The target was a Panacea domain-containing protein from Staphylococcus.

Target sequence: MIGLERHILSIATKINKPITNLQLQKIWYFTLGYLVRNNYNELAENEFDDSNLEAWLYGPVVPTFYSKYKQYKSMPIQDEGENIAEFDNEDINNFIEKLININPFILVDLSHEHKLWKENKDEIESFGYKPSYKFSDIEEAFDVRTA

Starting minibinder: DEDEDEDEDDDDELEEEDWKQEEQAFDKKQPLSDEEIEEALKELLDLFGIDDPFYEAILRRFRRR

This is the structural model for those sequences.
């Protein structure tokens, strides 16, 4: 991981729209998708590495981010973040800003349509199974044009 | 009885409780019409550069939920 988590929080601070733990998780995941689709693949893979991204009931979660910010429960995170030079690009920043303004449960519902979550839906919902993503799952999720 | 370590765990129960409550709070404060949901989905998928057939398939799934 390079620090996209920190960068997202810094953008939330810049536009004065603090975000929740759930929002952070979804914005991180969909920003990786944007990077894969827009020729930032190496950057996306480097951010994905060592994240241990898992599919939870409410979609993709980085467990270390969840633990770090669970103290805020459903309230906005009170951490101003950090500008991360590798992600400080006008297109990436604008994408993150737009995601901050989107209802995060729409993002959850979209993530449930991606193959890893969808194929494991019954076990996730019934038994709390948390399958791990591979980077190829991210590539497949965001390069797939049809179901 | 003792306090169990469940409070310190990041297990599924804690995740479900907090985020279930957050979902309910969104529904109370910002109930969205079907049109508003469709517009948000369209805007999001346009940001990814996803074409219309994929967008329509996703929209149909949300409407069945």
């Amino acid at each position: 991981m390079i620090g996209l988590e920190r960068h997202i929080l810094s953008i939330a601070t810049k536009i004065n729209k603090p975000i929740t733990n759930l929002q952070l998780q979804k914005i991180w995941y969909f920003t990786l998708g944007y990077l894969v689709r827009n020729n930032y693949n190496e950057l996306a893979e480097n951010e994905f590495d060592d994240s241990n991204l898992e599919a939870w009931l409410y979609g993709p979660v980085v467990p270390t981010f969840y633990s770090k910010y669970k103290q805020y429960k459903s309230m906005p995170i009170q951490d101003e973040g950090e500008n991360i030079a590798e992600f400080d690009n006008e297109d990436i920043n604008n994408f993150i800003e737009k995601l901050i303004n989107i209802n995060p449960f729409i993002l959850v519902d979209l993530s449930h349509e991606h193959k890893l979550w969808k194929e494991n839906k019954d076990e996730i919902e019934s038994f709390g199974y948390k399958p791990s993503y591979k980077f190829s799952d991210i590539e497949e999720a965001f390069d797939v044009r049809t179901a | 009885d003792e306090d169990e370590d469940e409070d310190e765990d990041d297990d599924d129960e804690l995740e479900e409780e907090d985020w279930k409550q957050e979902e309910q709070a969104f529904d109370k404060k910002q109930p969205l019409s079907d049109e508003e949901i469709e517009e948000a989905l369209k805007e999001l998928l346009d940001l990814f550069g996803i074409d219309d057939p994929f967008y329509e398939a996703i929209l149909r799934r949300f409407r069945r939920r």

All structures and binding effects described here were predicted by computation, and none was measured.

The first mutant, Arg61→Lys + Arg65→Tyr, changed the binder's C-terminal end, where the arginines formed salt bridges with target Glu113 and Asp109, respectively. In silico it matched the starting design, which remained the parent. Lys61 kept the bridge to Glu113, while Tyr65 found no steady partner, suggesting that the ion pair at position 65 was dispensable.

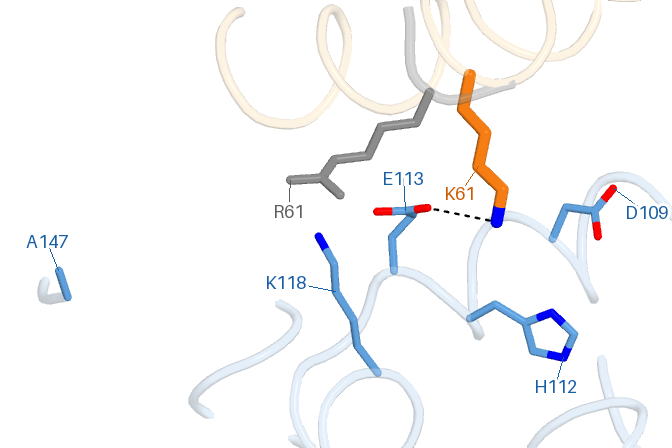
Arg61→Lys near target Asp109 and Glu113, with the old side chain in gray, the new one in orange and target residues in blue. Each close-up shows one of several predicted models, with close polar atoms joined by dashes; the text counts only contacts that most of the models share.

Asp11→Gln + Gly49→Ala replaced a helix 1 residue with no stable target contact and a loop glycine that grazed target Arg37. The mutant tied with the parent and was not kept. Gln11 only brushed target Lys70, Ala49 stayed marginal to Arg37, and the backbone hydrogen bond from binder Phe48 to Arg37 disappeared without evident cost.

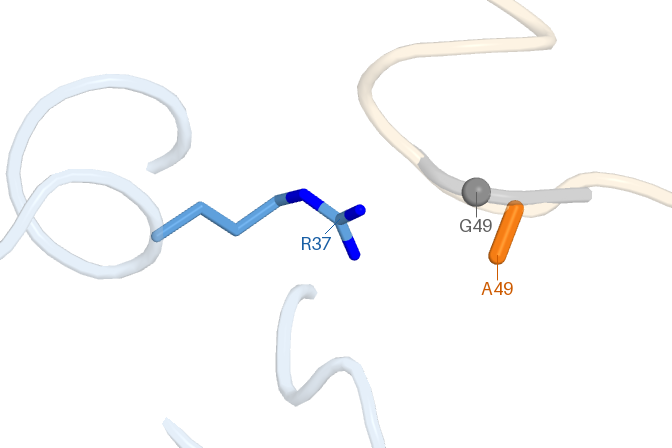
Gly49→Ala beside target Arg37, with the old binder overlaid on the new pose.

Phe62→Leu altered a helix 3 side chain that rested against target Asp109. Predicted performance was unchanged, and Phe62 stayed. Leucine reached target Ile106 as well as Asp109, so a smaller aliphatic group seemed able to stand in for the ring.

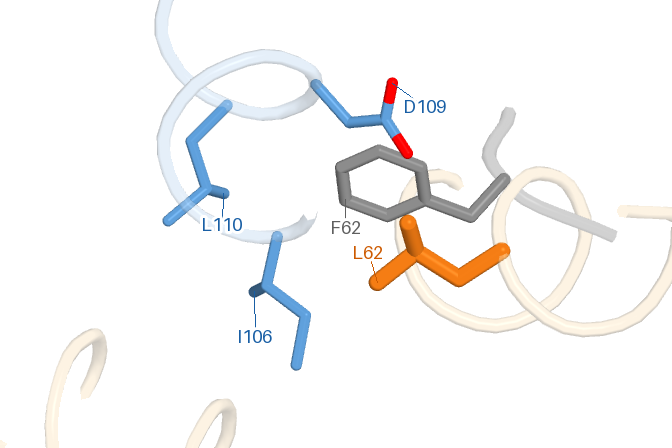
Phe62→Leu with target Ile106, Asp109 and Leu110.

In Glu15→Ala + Ala40→Gln, the original glutamate lay against target Trp56 and Tyr66, and the helix 2 alanine scarcely reached target Ile106. This mutant outperformed the parent in silico and replaced it. Ala15 kept both aromatic neighbors and added a backbone hydrogen bond to Tyr66, while Gln40 packed against Ile106 and hydrogen-bonded to the backbone of target Asn103. Binder Asp11 also gained a salt bridge with target Lys70, although binder Asp18 lost its backbone hydrogen bond to target Ser74. Removing a charge from an aromatic surface and extending an amide toward exposed backbone could each have helped, but neither was tested alone.

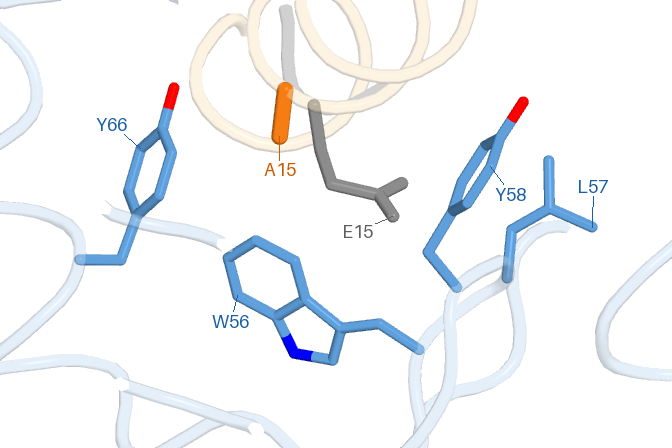
Glu15→Ala among target Trp56, Leu57, Tyr58 and Tyr66.

Next came Glu23→Val + Phe48→Met. Glu23 had hydrogen-bonded to target Tyr58 and leaned on Phe105, while Phe48, in helix 2, had occupied a largely aromatic target pocket of Phe30, Gly33, Tyr34, Arg37, Phe95 and Phe142. The calculations did not separate mutant from parent, and the parent stood. Val23 retained only Phe105. Met48 no longer packed against Phe30 or Arg37 but kept the rest of the pocket, which apparently tolerated a flexible hydrophobic chain.

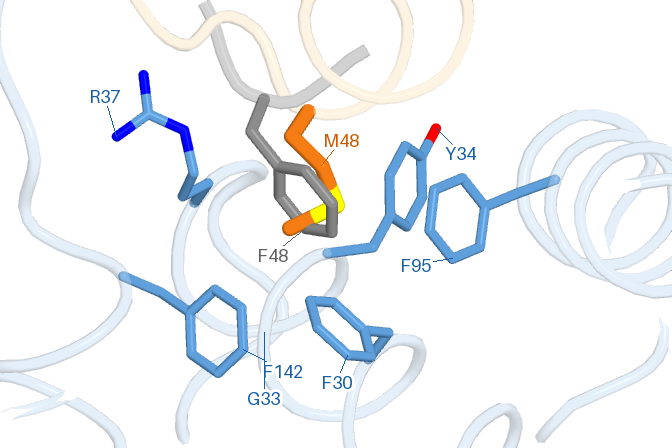
Phe48→Met amid target Phe30, Gly33, Tyr34, Arg37, Phe95 and Phe142.

Phe54→Leu + Arg61→Gln changed helix 3 residues that both met target Glu113, one through packing and the other also through a salt bridge. The result was level with the parent, so neither substitution was retained. Leu54 had no lasting target contact, and Gln61 hydrogen-bonded to Glu113. A positive charge at position 61 appeared unnecessary.

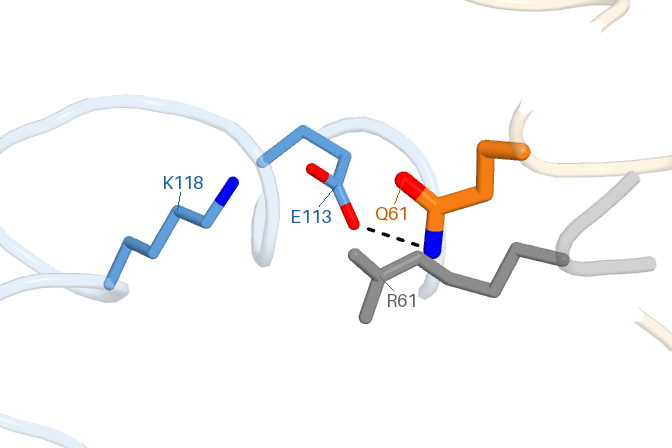
Arg61→Gln near target Glu113 and Lys118.

Glu23→Tyr + Glu43→Pro removed the glutamate beside target Tyr58 and Phe105, and another in helix 2 that formed a salt bridge with target Lys98. Performance in silico stayed about the same, as did the parent. Tyr23 packed against both rings and hydrogen-bonded to target Asp109, while Pro43 merely touched Lys98. Those gains may have been offset by the lost ion pair, by proline's poor fit in helices, or by the loss of binder Ala15's backbone bond to target Tyr66.

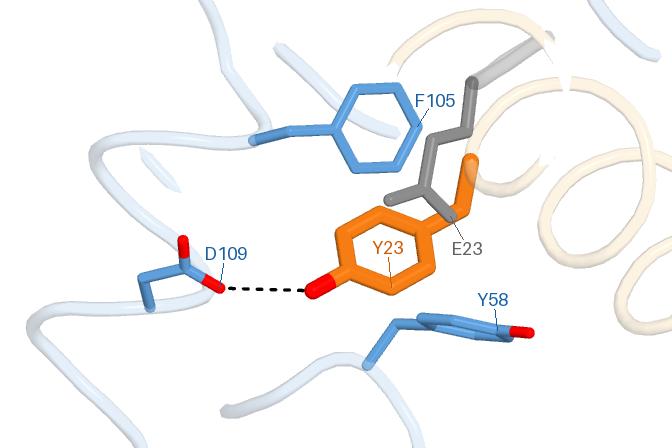
Glu23→Tyr with target Tyr58, Phe105 and Asp109.

Asp11→Glu + Arg61→Ala lengthened the acid that contacted target Tyr66 and Lys70 and truncated the arginine paired with target Glu113. The mutant drew even with the parent and was set aside. Glu11 preserved the Lys70 salt bridge and hydrogen-bonded to target Ser67, whereas Ala61 hardly reached Glu113. Unless the substitutions canceled out, the Glu113 ion pair contributed little, as is common for charges exposed to water.

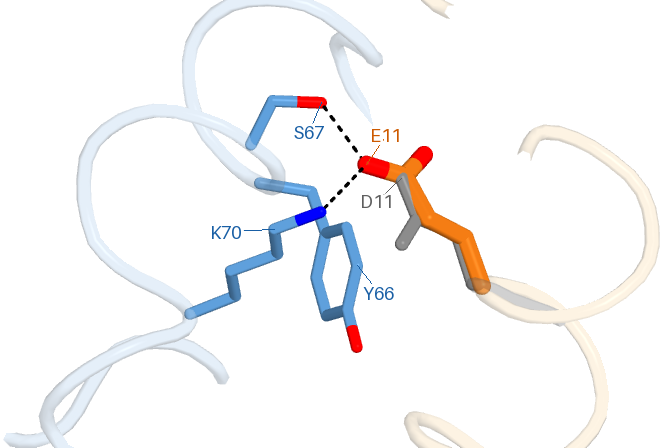
Asp11→Glu beside target Tyr66, Ser67 and Lys70.

Asp11→Ser + Leu47→Gln revisited the same aspartate and changed a helix 2 leucine lying against target Phe95 and Lys98. No clear difference emerged in silico, and the parent was kept. Ser11 held its backbone bond to target Tyr66 but gave up the Lys70 bridge. Gln47 packed against target Tyr34 and Phe95 and made a backbone hydrogen bond to Arg37, suggesting that the pocket's rim could accept a polar side chain.

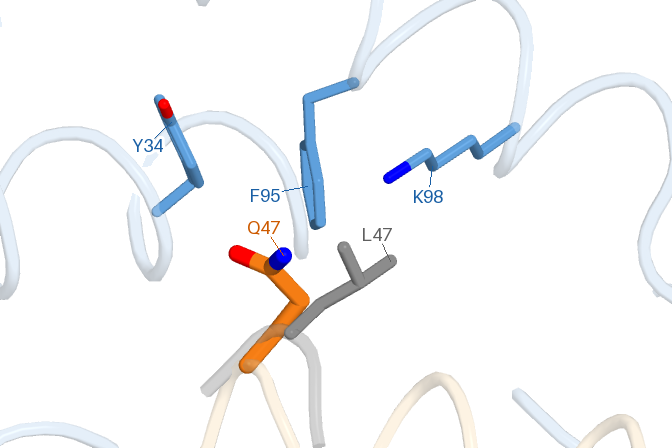
Leu47→Gln near target Tyr34, Phe95 and Lys98.

Pro53→Ala affected a helix 3 residue that had no persistent contact with the target. The predicted effect was neutral, and the proline stayed. Alanine did not engage the target either, consistent with a position outside the interface.

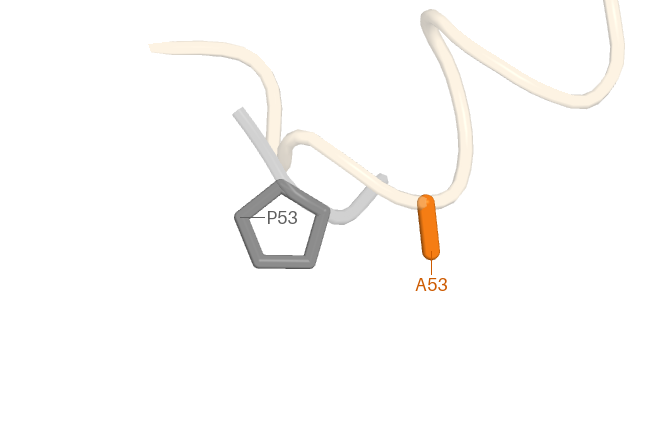
Pro53→Ala, with the old binder overlaid on the new pose and no target residue near enough to be drawn.

Leu32→Met + Phe54→Ile combined substitutions at a loop residue that just reached target Asn103 and at the ring lying against target Glu113. The pair outperformed the parent in silico and was carried forward. Met32 packed against Asn103, and Ile54 maintained the Glu113 contact that leucine had lost. Binder Gln40 added a hydrogen bond to the backbone of target Asn101, and binder Ile58 and Arg61 engaged target Asp109, while binder Leu44 lost touch with target Leu110. Methionine's reach and a better seating of helix 3 were both plausible causes.

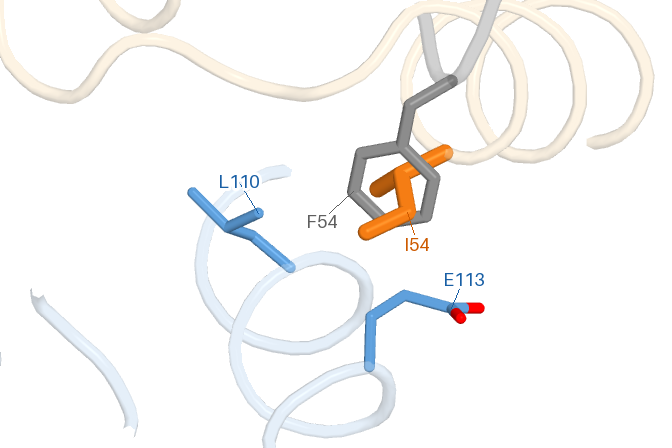
Phe54→Ile near target Leu110 and Glu113, with the old binder overlaid on the new pose.

Glu23→Thr + Ile54→Phe exchanged the glutamate contacting target Tyr58 and Phe105 and restored the original residue in place of the isoleucine on target Glu113. It underperformed in silico and was dropped. Thr23 lost the Tyr58 hydrogen bond, Phe54 made no steady contact, and binder Phe26 lost its contact with Phe105. Since the valine and tyrosine mutants had shed that bond without a net penalty, suspicion fell on the reversion, although threonine's low helix propensity could also have mattered.

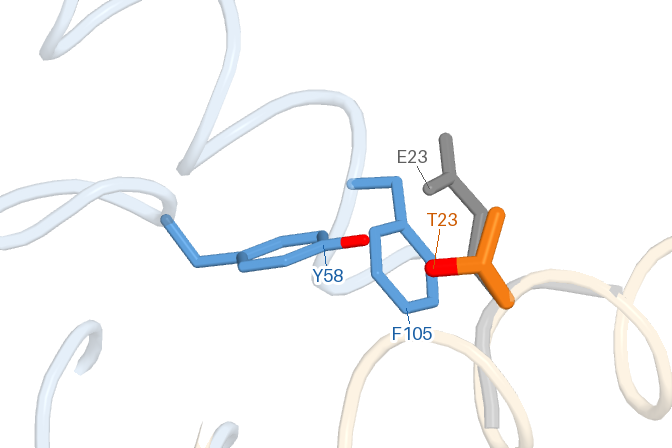
Glu23→Thr beside target Tyr58 and Phe105.

In Phe26→Ile + Glu43→Leu, the helix 1 ring had covered target Asn103, Pro104 and Phe105, while the glutamate, in this parent, only skimmed target Ile102. The mutant outperformed the parent computationally and took its place. Ile26 kept Pro104 and Phe105, and Leu43 packed against Ile102 and target Lys98. Binder Glu23 lost its hydrogen bond to target Tyr58. Leucine probably suited Ile102 and the aliphatic stem of Lys98, and favored the helix more than proline had, but its share of the gain was not isolated.

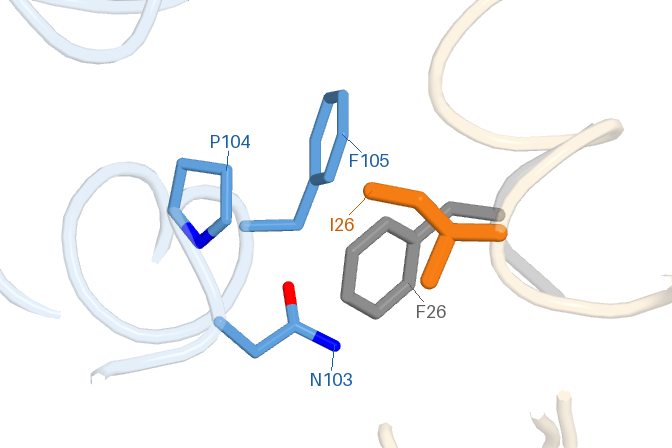
Phe26→Ile with target Asn103, Pro104 and Phe105.

Glu23→Gln + Leu44→Phe neutralized the residue resting on target Phe105 and enlarged a helix 2 leucine set against target Ile102 and Leu107. In silico this combination underperformed, leaving the parent in place. Gln23 still met Phe105, and Phe44 extended its contacts to target Phe30, Leu99 and Leu110, but binder Phe62 lost its packing against target Asp109. The extra contacts did not explain the decline. The bulkier ring may have shifted helix 3, though an effect of Gln23 could not be excluded.

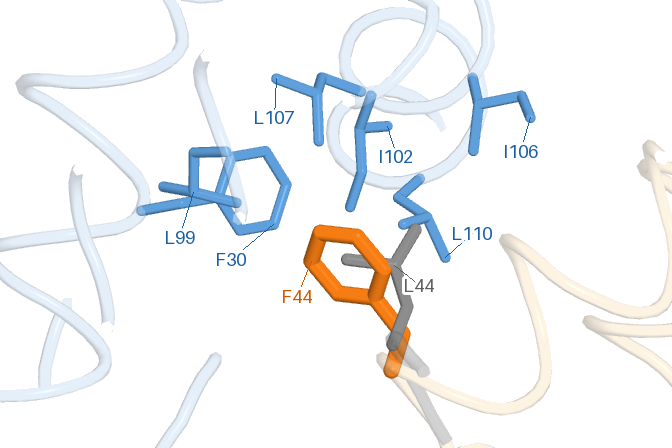
Leu44→Phe among target Phe30, Leu99, Ile102, Ile106, Leu107 and Leu110.

Phe62→Trp changed a ring that by now lay against target Phe105, Ile106 and Asp109. This single substitution outperformed the parent by a wide margin in silico and was adopted. Trp62 kept Phe105 and Ile106, reached target Asn103 and hydrogen-bonded to Asp109. The likely reason was that indole offers both a broad nonpolar face and an NH donor, a combination that neither phenylalanine nor leucine could supply.

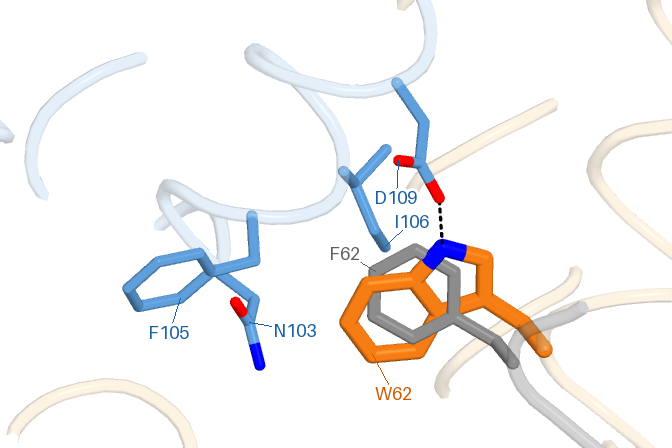
Phe62→Trp with target Asn103, Phe105, Ile106 and Asp109.

Trp19→Met replaced the helix 1 residue surrounded by target Asn21, Leu22, Tyr58, Val61 and Tyr66. The mutant underperformed in silico, so Trp19 was retained. Methionine picked up target Trp56 but lost Asn21 and Val61, and binder Asp11 and Ala15 lost, respectively, their packing and backbone bond with Tyr66. Binder Glu23 regained its hydrogen bond to Tyr58, evidently without compensating. The large, rigid indole probably filled this site better and steadied the neighboring stretch of helix.

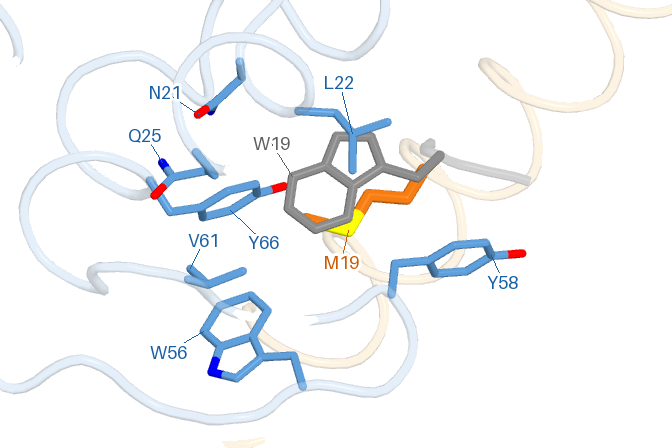
Trp19→Met among target Asn21, Leu22, Gln25, Trp56, Tyr58, Val61 and Tyr66.

Asp18→Trp + Ile26→Tyr placed aromatic rings where the aspartate had touched target Lys73 and the isoleucine had touched target Pro104 and Phe105. The mutant performed on a par with the parent and was not taken forward. Trp18 added target Tyr66 and Lys70, and Tyr26 added target Asn103, while binder Glu22 lost contact with target Ser74. Wider coverage brought no net predicted benefit, perhaps because these sites were partly exposed.

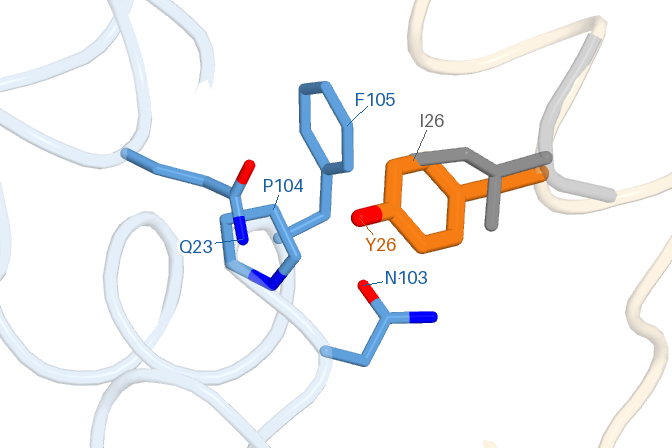
Ile26→Tyr near target Gln23, Asn103, Pro104 and Phe105.

The best design overall was the Phe62→Trp mutant, carrying Glu15→Ala + Phe26→Ile + Leu32→Met + Ala40→Gln + Glu43→Leu + Phe54→Ile + Phe62→Trp. It far outperformed the starting design in silico, and its interface was predicted with confidence.

Final minibinder: DEDEDEDEDDDDELAEEDWKQEEQAIDKKQPMSDEEIEEQLKLLLDLFGIDDPIYEAILRRWRRR

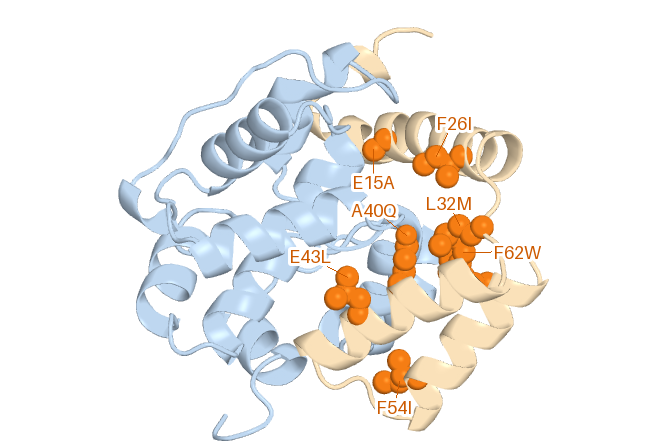
The final complex, with the target in pale blue, the binder in pale orange and side chains that differ from the start as orange spheres.

The predictions most clearly favored tryptophan at binder positions 19 and 62, the former filling the site around target Leu22, Tyr58, Val61 and Tyr66, and the latter covering target Phe105 and Ile106 while hydrogen-bonding to Asp109. Between them, helix 2 presented a hydrophobic face, with binder Phe48 in the target's aromatic pocket, where methionine also seemed acceptable, and binder Leu43 and Leu44 around target Ile102.

Support for the other preferences came from paired substitutions and was less certain. The favored designs had a small residue at binder position 15 against target Trp56 and Tyr66, and an amide at 40 reaching the backbone of target Asn101 and Asn103. They also had aliphatic side chains at binder positions 26, 32 and 54, facing target Pro104, Asn103 and Glu113, respectively.

The predictions argued against trading binder Trp19 for a slimmer side chain and, more tentatively, against phenylalanine at 44 or 54 and threonine or glutamine at 23. Adjusting the charges at binder positions 11, 61 and 65 offered little, and added bulk alone did not improve predicted binding.